# Shaping a nanobody against ALG13

Our target is the UDP-N-acetylglucosamine transferase subunit ALG13, from Bacillaceae.

Target sequence: MIIQKEIEIMVQHIIRELIVEFGKCETEAKELIKKSGAVKSLMEDPIGFHESPYHWALSILTDADDLETLEKYLSQQ

Starting nanobody, numbered sequentially along the chain: EVQLVESGGGLVQPGGSLTLSCAASGSNIDNPGYAWYRQAPGKKRELVAGIYSRGKTFYMDSVKGRFTISRDNAKNSVYLQMNSLRAEDTAVYYCAAFIRDGRFRFKLYWGQGTLVTVSS

The two are predicted to dock like this:
Amino acid sequence: MIIQKEIEIMVQHIIRELIVEFGKCETEAKELIKKSGAVKSLMEDPIGFHESPYHWALSILTDADDLETLEKYLSQQ
Amino acid sequence: EVQLVESGGGLVQPGGSLTLSCAASGSNIDNPGYAWYRQAPGKKRELVAGIYSRGKTFYMDSVKGRFTISRDNAKNSVYLQMNSLRAEDTAVYYCAAFIRDGRFRFKLYWGQGTLVTVSS
């Protein structure tokens, strides 16, 4: 099914953002995505595909109460 | 639509104190985080302090122990108490609100700035 492939692609982009922009390792990034329920959200409401991987990563980290990541984000503004 | 209005800036001597205020108004301002930034002439804007929606705070190293950020949710306001002011604290100070806009988006809203001058 084409939607599963699109979810896999989006997840890879979100992993890349978590690693590159937010300093996570790959294992940590995968755990954050799993805990966030992002796959379930994309399956249930495809409007999430219109959101950038950067904003997904930020939302995931904010929901996980990652204060260091929020400080980094705010510092770059 | 969110509007932020800063106040409390002015001229103060080194070692003095000043309290900055920022009032947020507009639709959908439920549960924001807030931050204060500053920009000195010819320098990049820099984060000074922030307060998360759940009350946790953070500060840049150079202001720790001198500045205190606080919030009053009933008034949709955030404050920056600045003590032991130094010449290098001279800058335009900006209030920002960090608000969840929808399921997958954040927006960052900015005030107009208030000038703080620390000079003998």

Every structure and every effect on binding here is computed, not measured.

## Trial 1

We begin with two binder mutations, glycine 33 to isoleucine and lysine 56 to serine, and predicted affinity goes sharply up. In the CDR1 loop, Ile33 now brushes the target's Thr62, Leu70 and Leu74, where glycine makes no lasting contact. In CDR2, Ser56 only grazes target Leu67, which the lysine rests against. Elsewhere, binder Phe98 settles onto target Leu58 and Thr62, and binder Arg103 gains a salt bridge to target Glu44. We cannot divide the credit, and both mutations enter our working design.

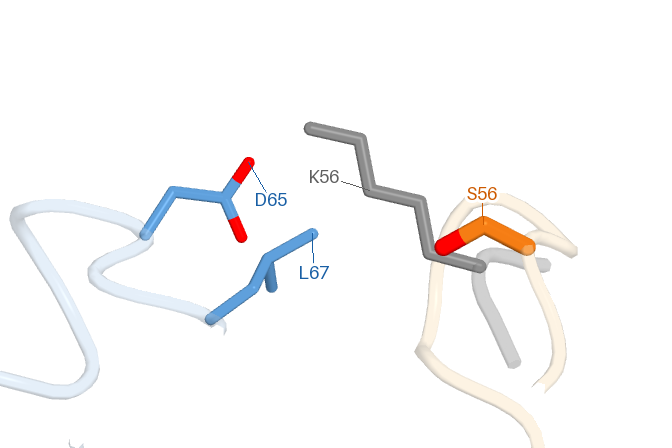
Lysine 56 to serine, with the old side chain gray, the new one orange, and target Asp65 and Leu67 blue. Each close-up shows one of several predicted models, with close polar atoms joined by dashes; the text counts only contacts that most of the models share.

## Trial 2

For isoleucine 33 to serine with phenylalanine 104 to tyrosine, the predicted change in binding is a decrease. Ser33 gives up the isoleucine's light contacts. In CDR3, Tyr104 keeps the target's Gly48, Glu51 and Trp56 and adds Ser41, but loses Asp45, Ile47 and a backbone hydrogen bond to Ser59. Both mutations add polarity, and either could be responsible. Like any variant that brings no gain, this one is set aside.

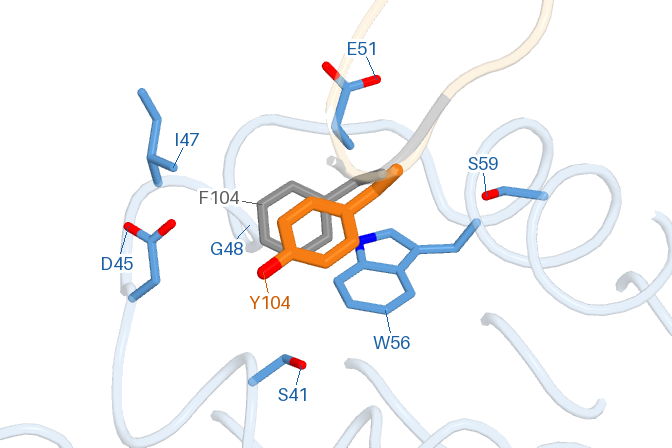
Phenylalanine 104 to tyrosine, among target residues including Ile47, Glu51 and Trp56.

## Trial 3

Changing serine 56 to alanine and phenylalanine 104 to leucine is expected to leave a far weaker binder. Ala56 grazes target Leu67 just as serine does. Leu104 still meets the target's Ile47, Glu51 and Trp56, but not Asp45 or Gly48, and the backbone at binder positions 104 and 105 lets go of target Ser59. The contacts cast suspicion on the missing ring, though this pair alone cannot prove it.

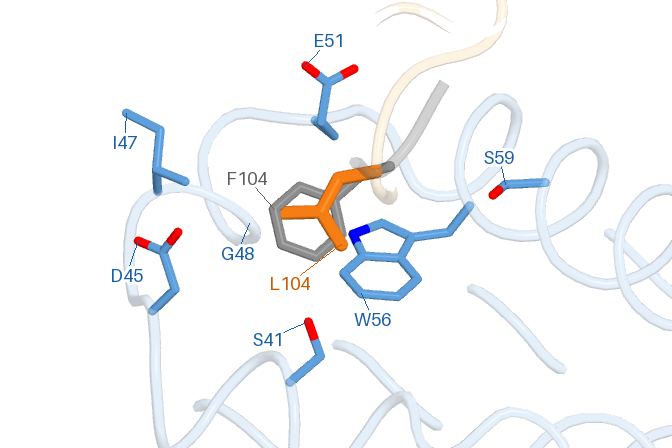
Phenylalanine 104 to leucine, near target Asp45, Ile47, Gly48 and Trp56.

## Trial 4

With phenylalanine 104 to proline, the modelled complex binds far less tightly than the working design. Of the ring's target partners, only Glu51 and Trp56 remain, and the backbone bond to target Ser59 disappears. Proline offers less surface, constrains the backbone and has no amide hydrogen, so it plausibly disturbs both packing and loop shape.

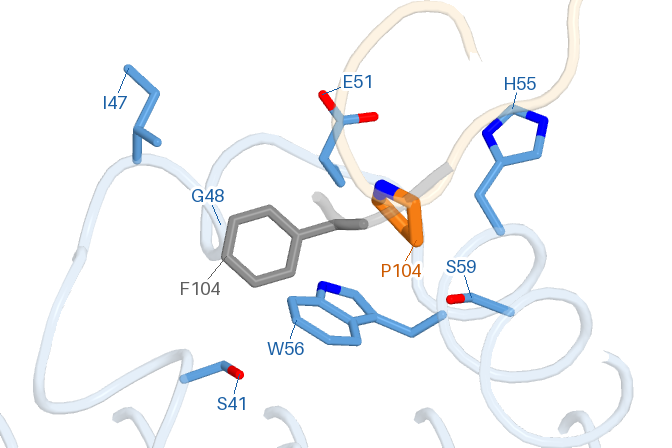
Phenylalanine 104 to proline, beside target Glu51, Trp56 and Ser59.

## Trial 5

After we change arginine 105 to glycine, predicted affinity is much lower. Consider what the arginine does: it forms a salt bridge with target Glu51, lies against target His55, and bonds through its backbone to target Ser59. Glycine retains only a faint touch on that histidine. Lost charge, lost packing and a floppier loop may all contribute.

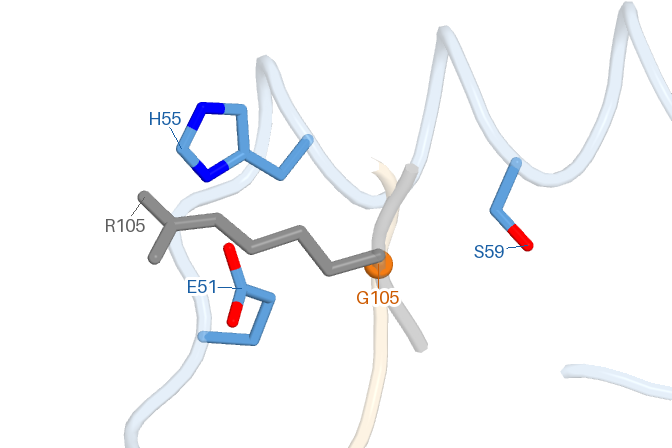
Arginine 105 to glycine, with target Glu51, His55 and Ser59.

## Trial 6

Now we take arginine 54 to threonine and arginine 105 to aspartate, and predicted affinity goes steeply down. Arg54 has only a glancing contact with target Asp65 to lose, whereas Arg105 has its salt bridge and packing. Neither replacement holds on to the target. Aspartate is short and negative, which probably makes it a poor neighbour for target Glu51.

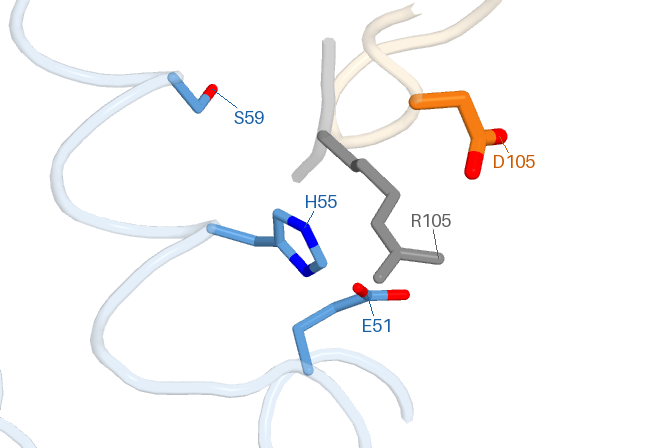
Arginine 105 to aspartate, with target Glu51, His55 and Ser59.

## Trial 7

For tyrosine 52 to aspartate with phenylalanine 106 to threonine, the computed change in binding is a large decrease. Tyr52 leans on target Leu67 and hydrogen bonds to its backbone; Asp52 instead brings a negative charge close to target Asp65. Thr106 keeps the ring's target partners, Ser59 and Thr62, and even adds hydrogen bonds to target His55 and Ser59. Charge repulsion or the loss of aromatic bulk may outweigh those gains.

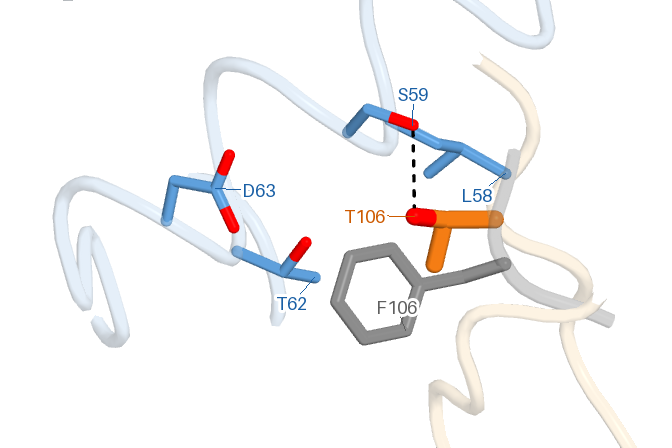
Phenylalanine 106 to threonine, beside target Leu58, Ser59 and Thr62.

## Trial 8

Switching tyrosine 52 to leucine and arginine 100 to tyrosine is predicted to give a weaker binder. Leu52 touches the target's Asp65, Leu67 and Leu70, but has no hydroxyl for the old hydrogen bond. Tyr100 reaches target Ser59 and Thr62 while forfeiting the salt bridge to target Asp63. The new contacts apparently do not repay the lost ones.

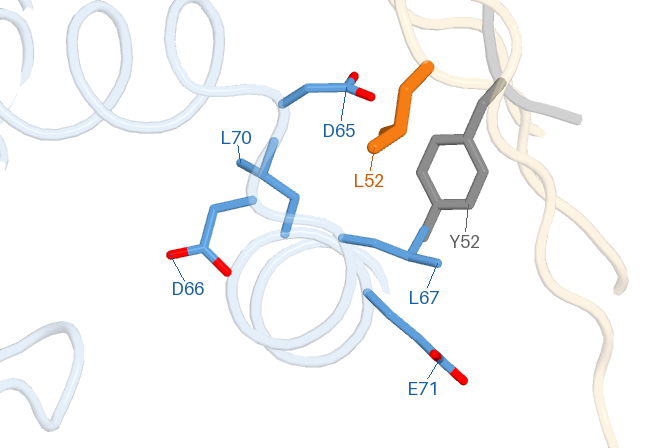
Tyrosine 52 to leucine, near target Asp65, Leu67 and Leu70.

## Trial 9

With phenylalanine 104 to leucine alone, the complex is predicted to be much looser than with the working design. This time the leucine sits differently, keeping target Trp56 but leaving Glu51 and its neighbours for the target's Ser36, Ala38 and Asp63. So this mutation is enough to account for trial 3, and hydrophobicity by itself seems no substitute for a broad, flat ring.

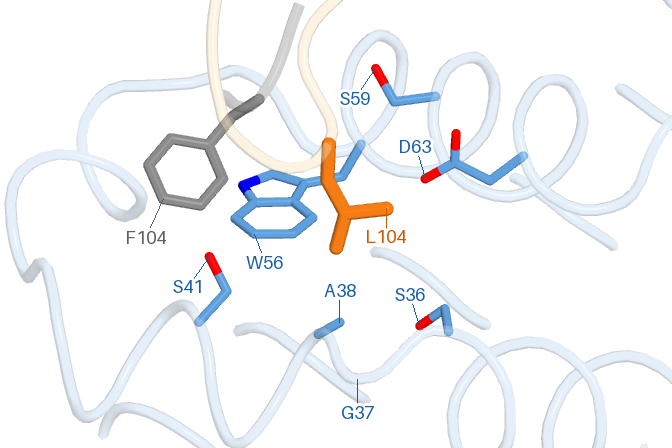
Phenylalanine 104 to leucine, with target Ser36, Ala38, Trp56 and Asp63.

## Trial 10

After phenylalanine 104 to valine and arginine 105 to aspartate, computed affinity is far lower. Val104 stays by target Trp56 but no longer reaches the target's Asp45, Ile47 or Gly48. Asp105 finds a hydrogen bond to target His55, yet sits near target Glu51, so an attraction presumably becomes a repulsion.

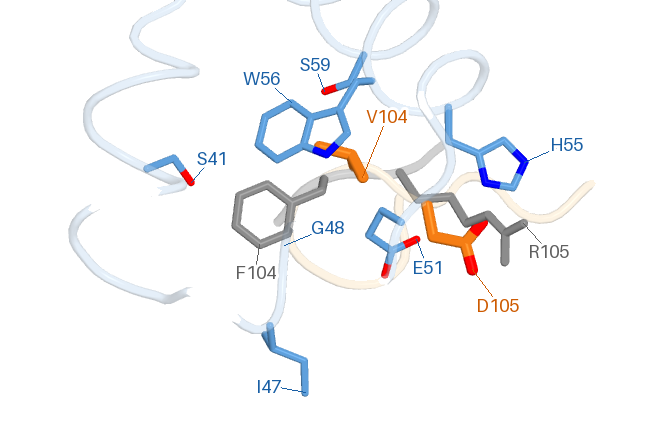
Phenylalanine 104 to valine and arginine 105 to aspartate, around target Glu51, His55 and Trp56.

## Trial 11

Next come phenylalanine 58 to leucine and arginine 105 to leucine, and predicted affinity falls a long way. Leu58 keeps target Glu71 but loses target Leu74. Leu105 merely skims target Glu51 and cannot pair with its charge. Notice that variants with tiny, acidic and now hydrophobic residues at 105 all fare poorly.

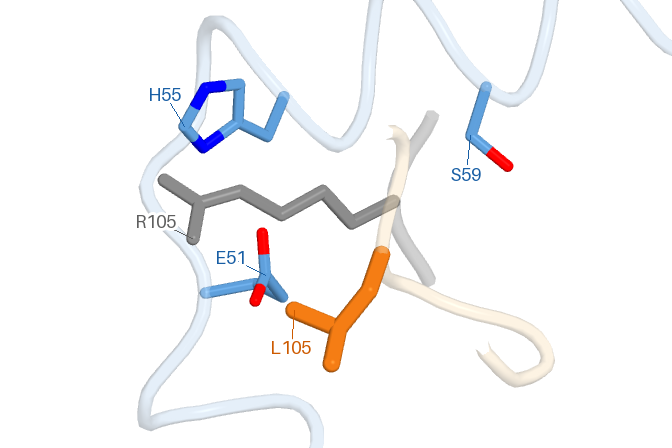
Arginine 105 to leucine, with target Glu51, His55 and Ser59.

## Trial 12

For tyrosine 52 to glycine, the predicted change in binding is an increase. Gly52 itself hardly touches the target's Asp65 and Leu67, so where does the gain come from? The binder shifts its position, and the backbones of its Ser53 and Arg54 now hydrogen bond to target Asp65. Removing the ring may let CDR2 settle closer, even though binder Phe98 leaves target Leu58 and Thr62. Gly52 joins Ile33 and Ser56 in the working design.

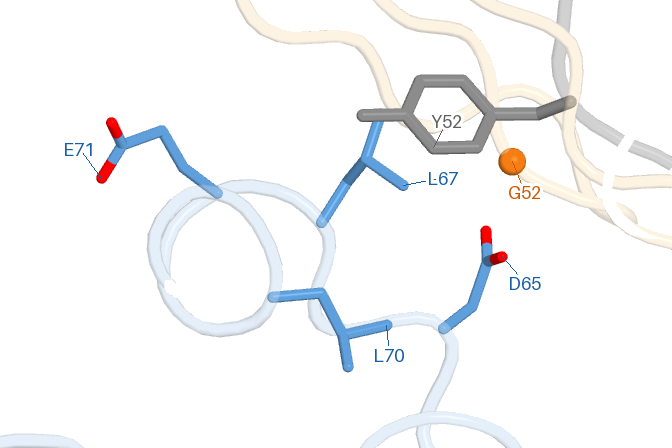
Tyrosine 52 to glycine, near target Asp65, Leu67, Leu70 and Glu71.

## Trial 13

Changing phenylalanine 58 to leucine and arginine 105 to aspartate is expected to make this new working design a far weaker binder. Leu58 retains the target's Leu67 and Glu71 and adds Glu68, while Asp105 loses hold of target Glu51 and His55. The whole binder moves, and its framework residue Leu47 comes away from target Leu74 and Ser75. The charge reversal looks the likelier cause.

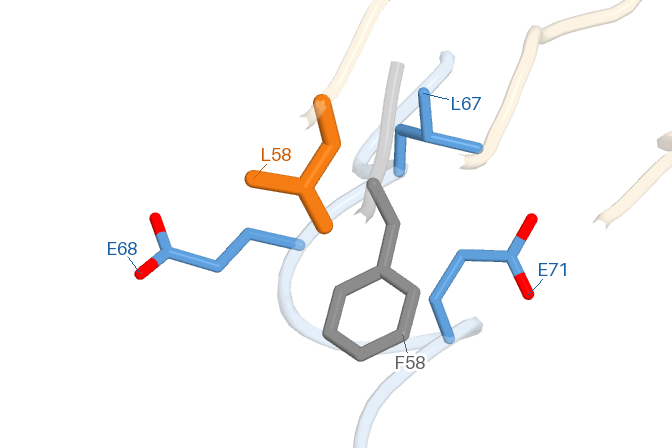
Phenylalanine 58 to leucine, with target Leu67, Glu68 and Glu71.

## Trial 14

With arginine 54 to serine and phenylalanine 104 to valine, the modelled complex binds less tightly than the working design. Ser54 bonds to target Asp65 but lacks the arginine's bonds to the backbone of target Asp63 and Ala64. Binder Ser56 also loses hydrogen bonds to target Asp65. Val104 touches the same target residues as the phenylalanine now does, so any cost of its smaller size is not evident from the contacts.

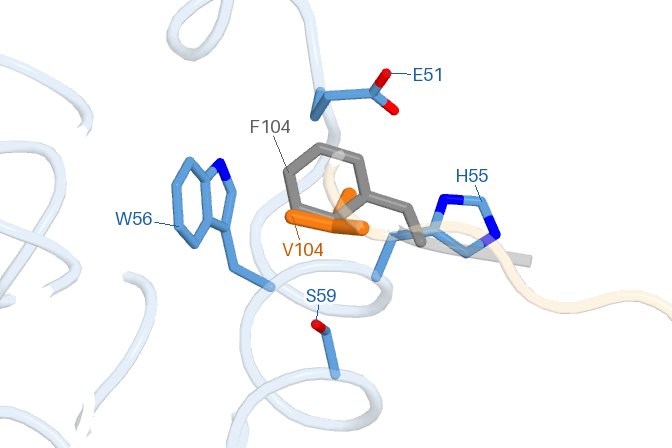
Phenylalanine 104 to valine, with target Glu51, His55, Trp56 and Ser59.

## Trial 15

After phenylalanine 58 to leucine on its own, predicted affinity is about the same. Leucine covers the target's Leu67 and Glu71, as the ring does, and reaches Glu68 too. The ring appears dispensable here, which strengthens the case against Asp105 in trial 13. With nothing gained, we keep Phe58.

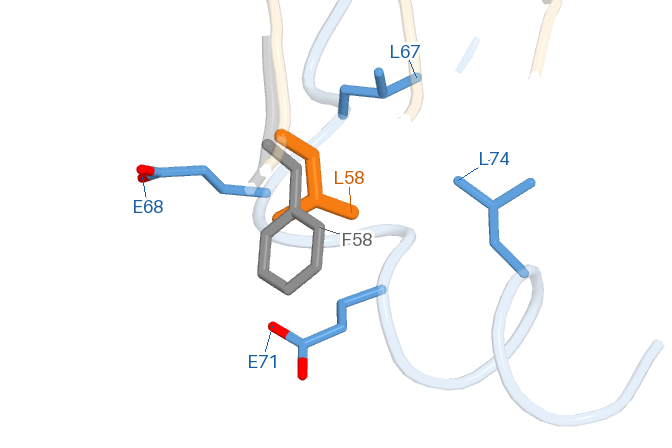
Phenylalanine 58 to leucine, beside target Leu67, Glu68, Glu71 and Leu74.

## Trial 16

For phenylalanine 106 to isoleucine, the prediction is essentially no change in binding. Isoleucine preserves the packing against target Leu58 and Thr62, and trades target Tyr73 for contact and a backbone bond with target Ser59. A branched hydrophobic side chain seems to serve about as well. The working design retains Phe106.

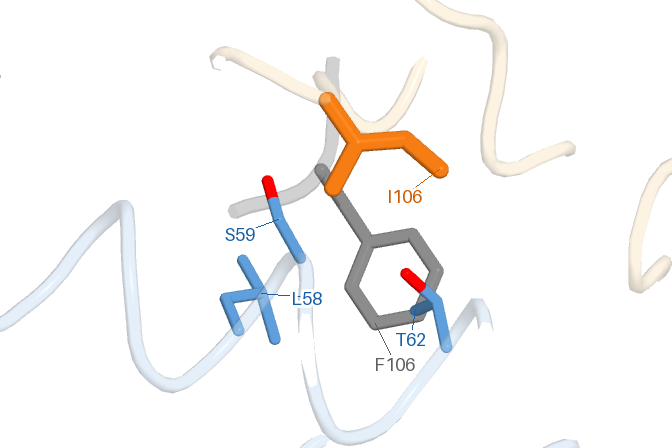
Phenylalanine 106 to isoleucine, with the old binder laid onto the new pose, beside target Leu58, Ser59 and Thr62.

## Trial 17

Switching glycine 52 to leucine and arginine 103 to histidine is predicted to leave a weaker binder. Leu52 presses on the target's Asp65, Leu67 and Leu70, but binder Ser53, Arg54 and Ser56 lose their backbone bonds to that aspartate. This fits the idea that bulk at 52 holds the loop away. However, His103 also gives up the arginine's contacts with target Ser41, Trp56 and Ser59, touching Ile47 instead, so the blame may be shared.

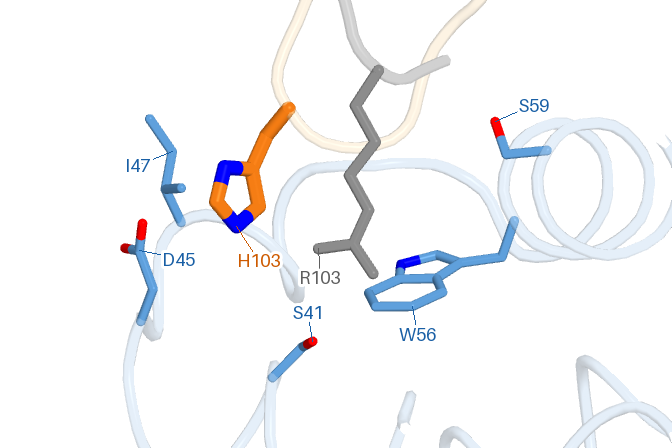
Arginine 103 to histidine, near target Ser41, Ile47, Trp56 and Ser59.

## Trial 18

We take arginine 100 to glutamine and phenylalanine 104 to valine, and predicted affinity drops sharply. Gln100 hydrogen bonds to target Ser59 and Asp63 but, being neutral, cannot replace the salt bridge to the latter. Val104 keeps the target's Glu51 and Trp56 while losing His55 and Ser59. Charge pairing and packing probably both suffer.

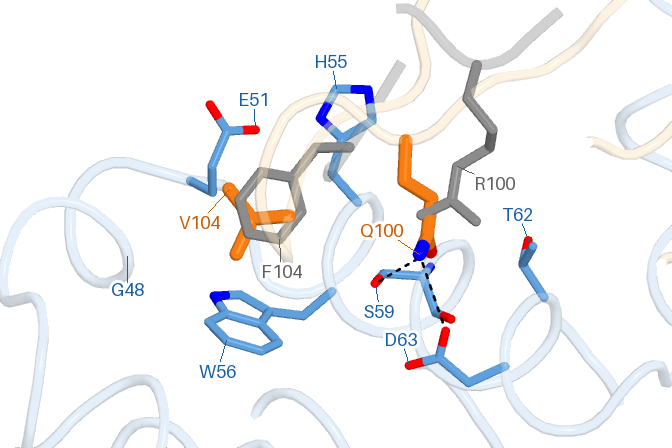
Phenylalanine 104 to valine and arginine 100 to glutamine, around target Glu51, Trp56, Ser59 and Asp63.

## Trial 19

For arginine 54 to lysine with phenylalanine 106 to tryptophan, the computed change in binding is a large decrease. Lysine preserves most of the arginine's contacts, missing the bond to the backbone of target Ala64. Trp106, despite its size, touches only target Thr62, losing Leu58 and Tyr73. The larger ring may not fit, although we cannot separate the two mutations.

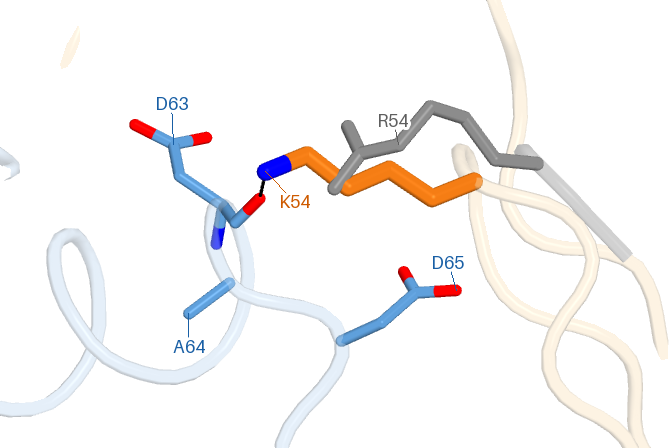
Arginine 54 to lysine, with target Asp63, Ala64 and Asp65.

## What this target wants

Our best design is the one from trial 12, carrying glycine 33 to isoleucine, tyrosine 52 to glycine and lysine 56 to serine. It is predicted to bind far better than the starting nanobody, through a confidently modelled interface.

Final sequence: EVQLVESGGGLVQPGGSLTLSCAASGSNIDNPIYAWYRQAPGKKRELVAGIGSRGSTFYMDSVKGRFTISRDNAKNSVYLQMNSLRAEDTAVYYCAAFIRDGRFRFKLYWGQGTLVTVSS

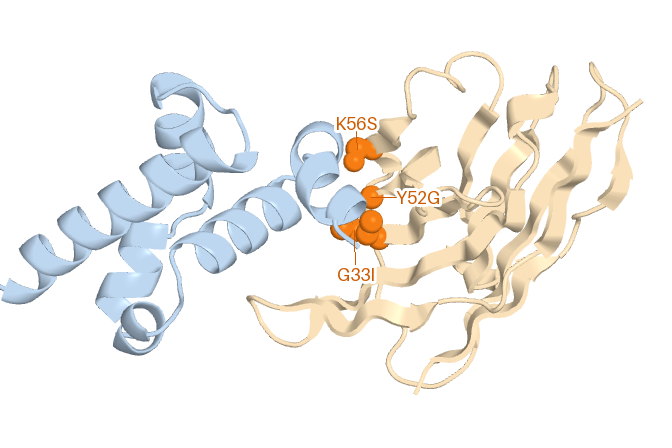
The whole final complex, with the target pale blue, the binder pale orange, and side chains that differ from the start as orange spheres.

So what do the predictions favor? In CDR3, they favor phenylalanine at 104, spread against the target's Glu51, His55, Trp56 and Ser59, and arginine at 105, paired with target Glu51. Single mutations support both. They also lean toward Arg100, facing target Asp63, and Arg103, though that evidence comes from paired mutations. At binder position 106, either phenylalanine or isoleucine suits target Leu58 and Thr62.

In CDR2, they favor glycine at 52, apparently so that binder Ser53, Arg54 and Ser56 can gather around target Asp65, while position 58 accepts phenylalanine or leucine. Binder Ile33 and Ser56 are favored as a pair. The framework's Tyr37, Leu47 and Trp110, with Phe98 and Leu108 from CDR3, cover the target's end from Tyr73 to Gln77, but no trial tests them directly.

Finally, the predictions argue against acidic side chains beside target Glu51 or Asp65, against smaller residues at 104, and more tentatively against bulk at 52 or tryptophan at 106. They favor a binder that meets this acidic surface with arginines, keeps a flat ring on target Trp56, and leaves its own backbone room to make hydrogen bonds.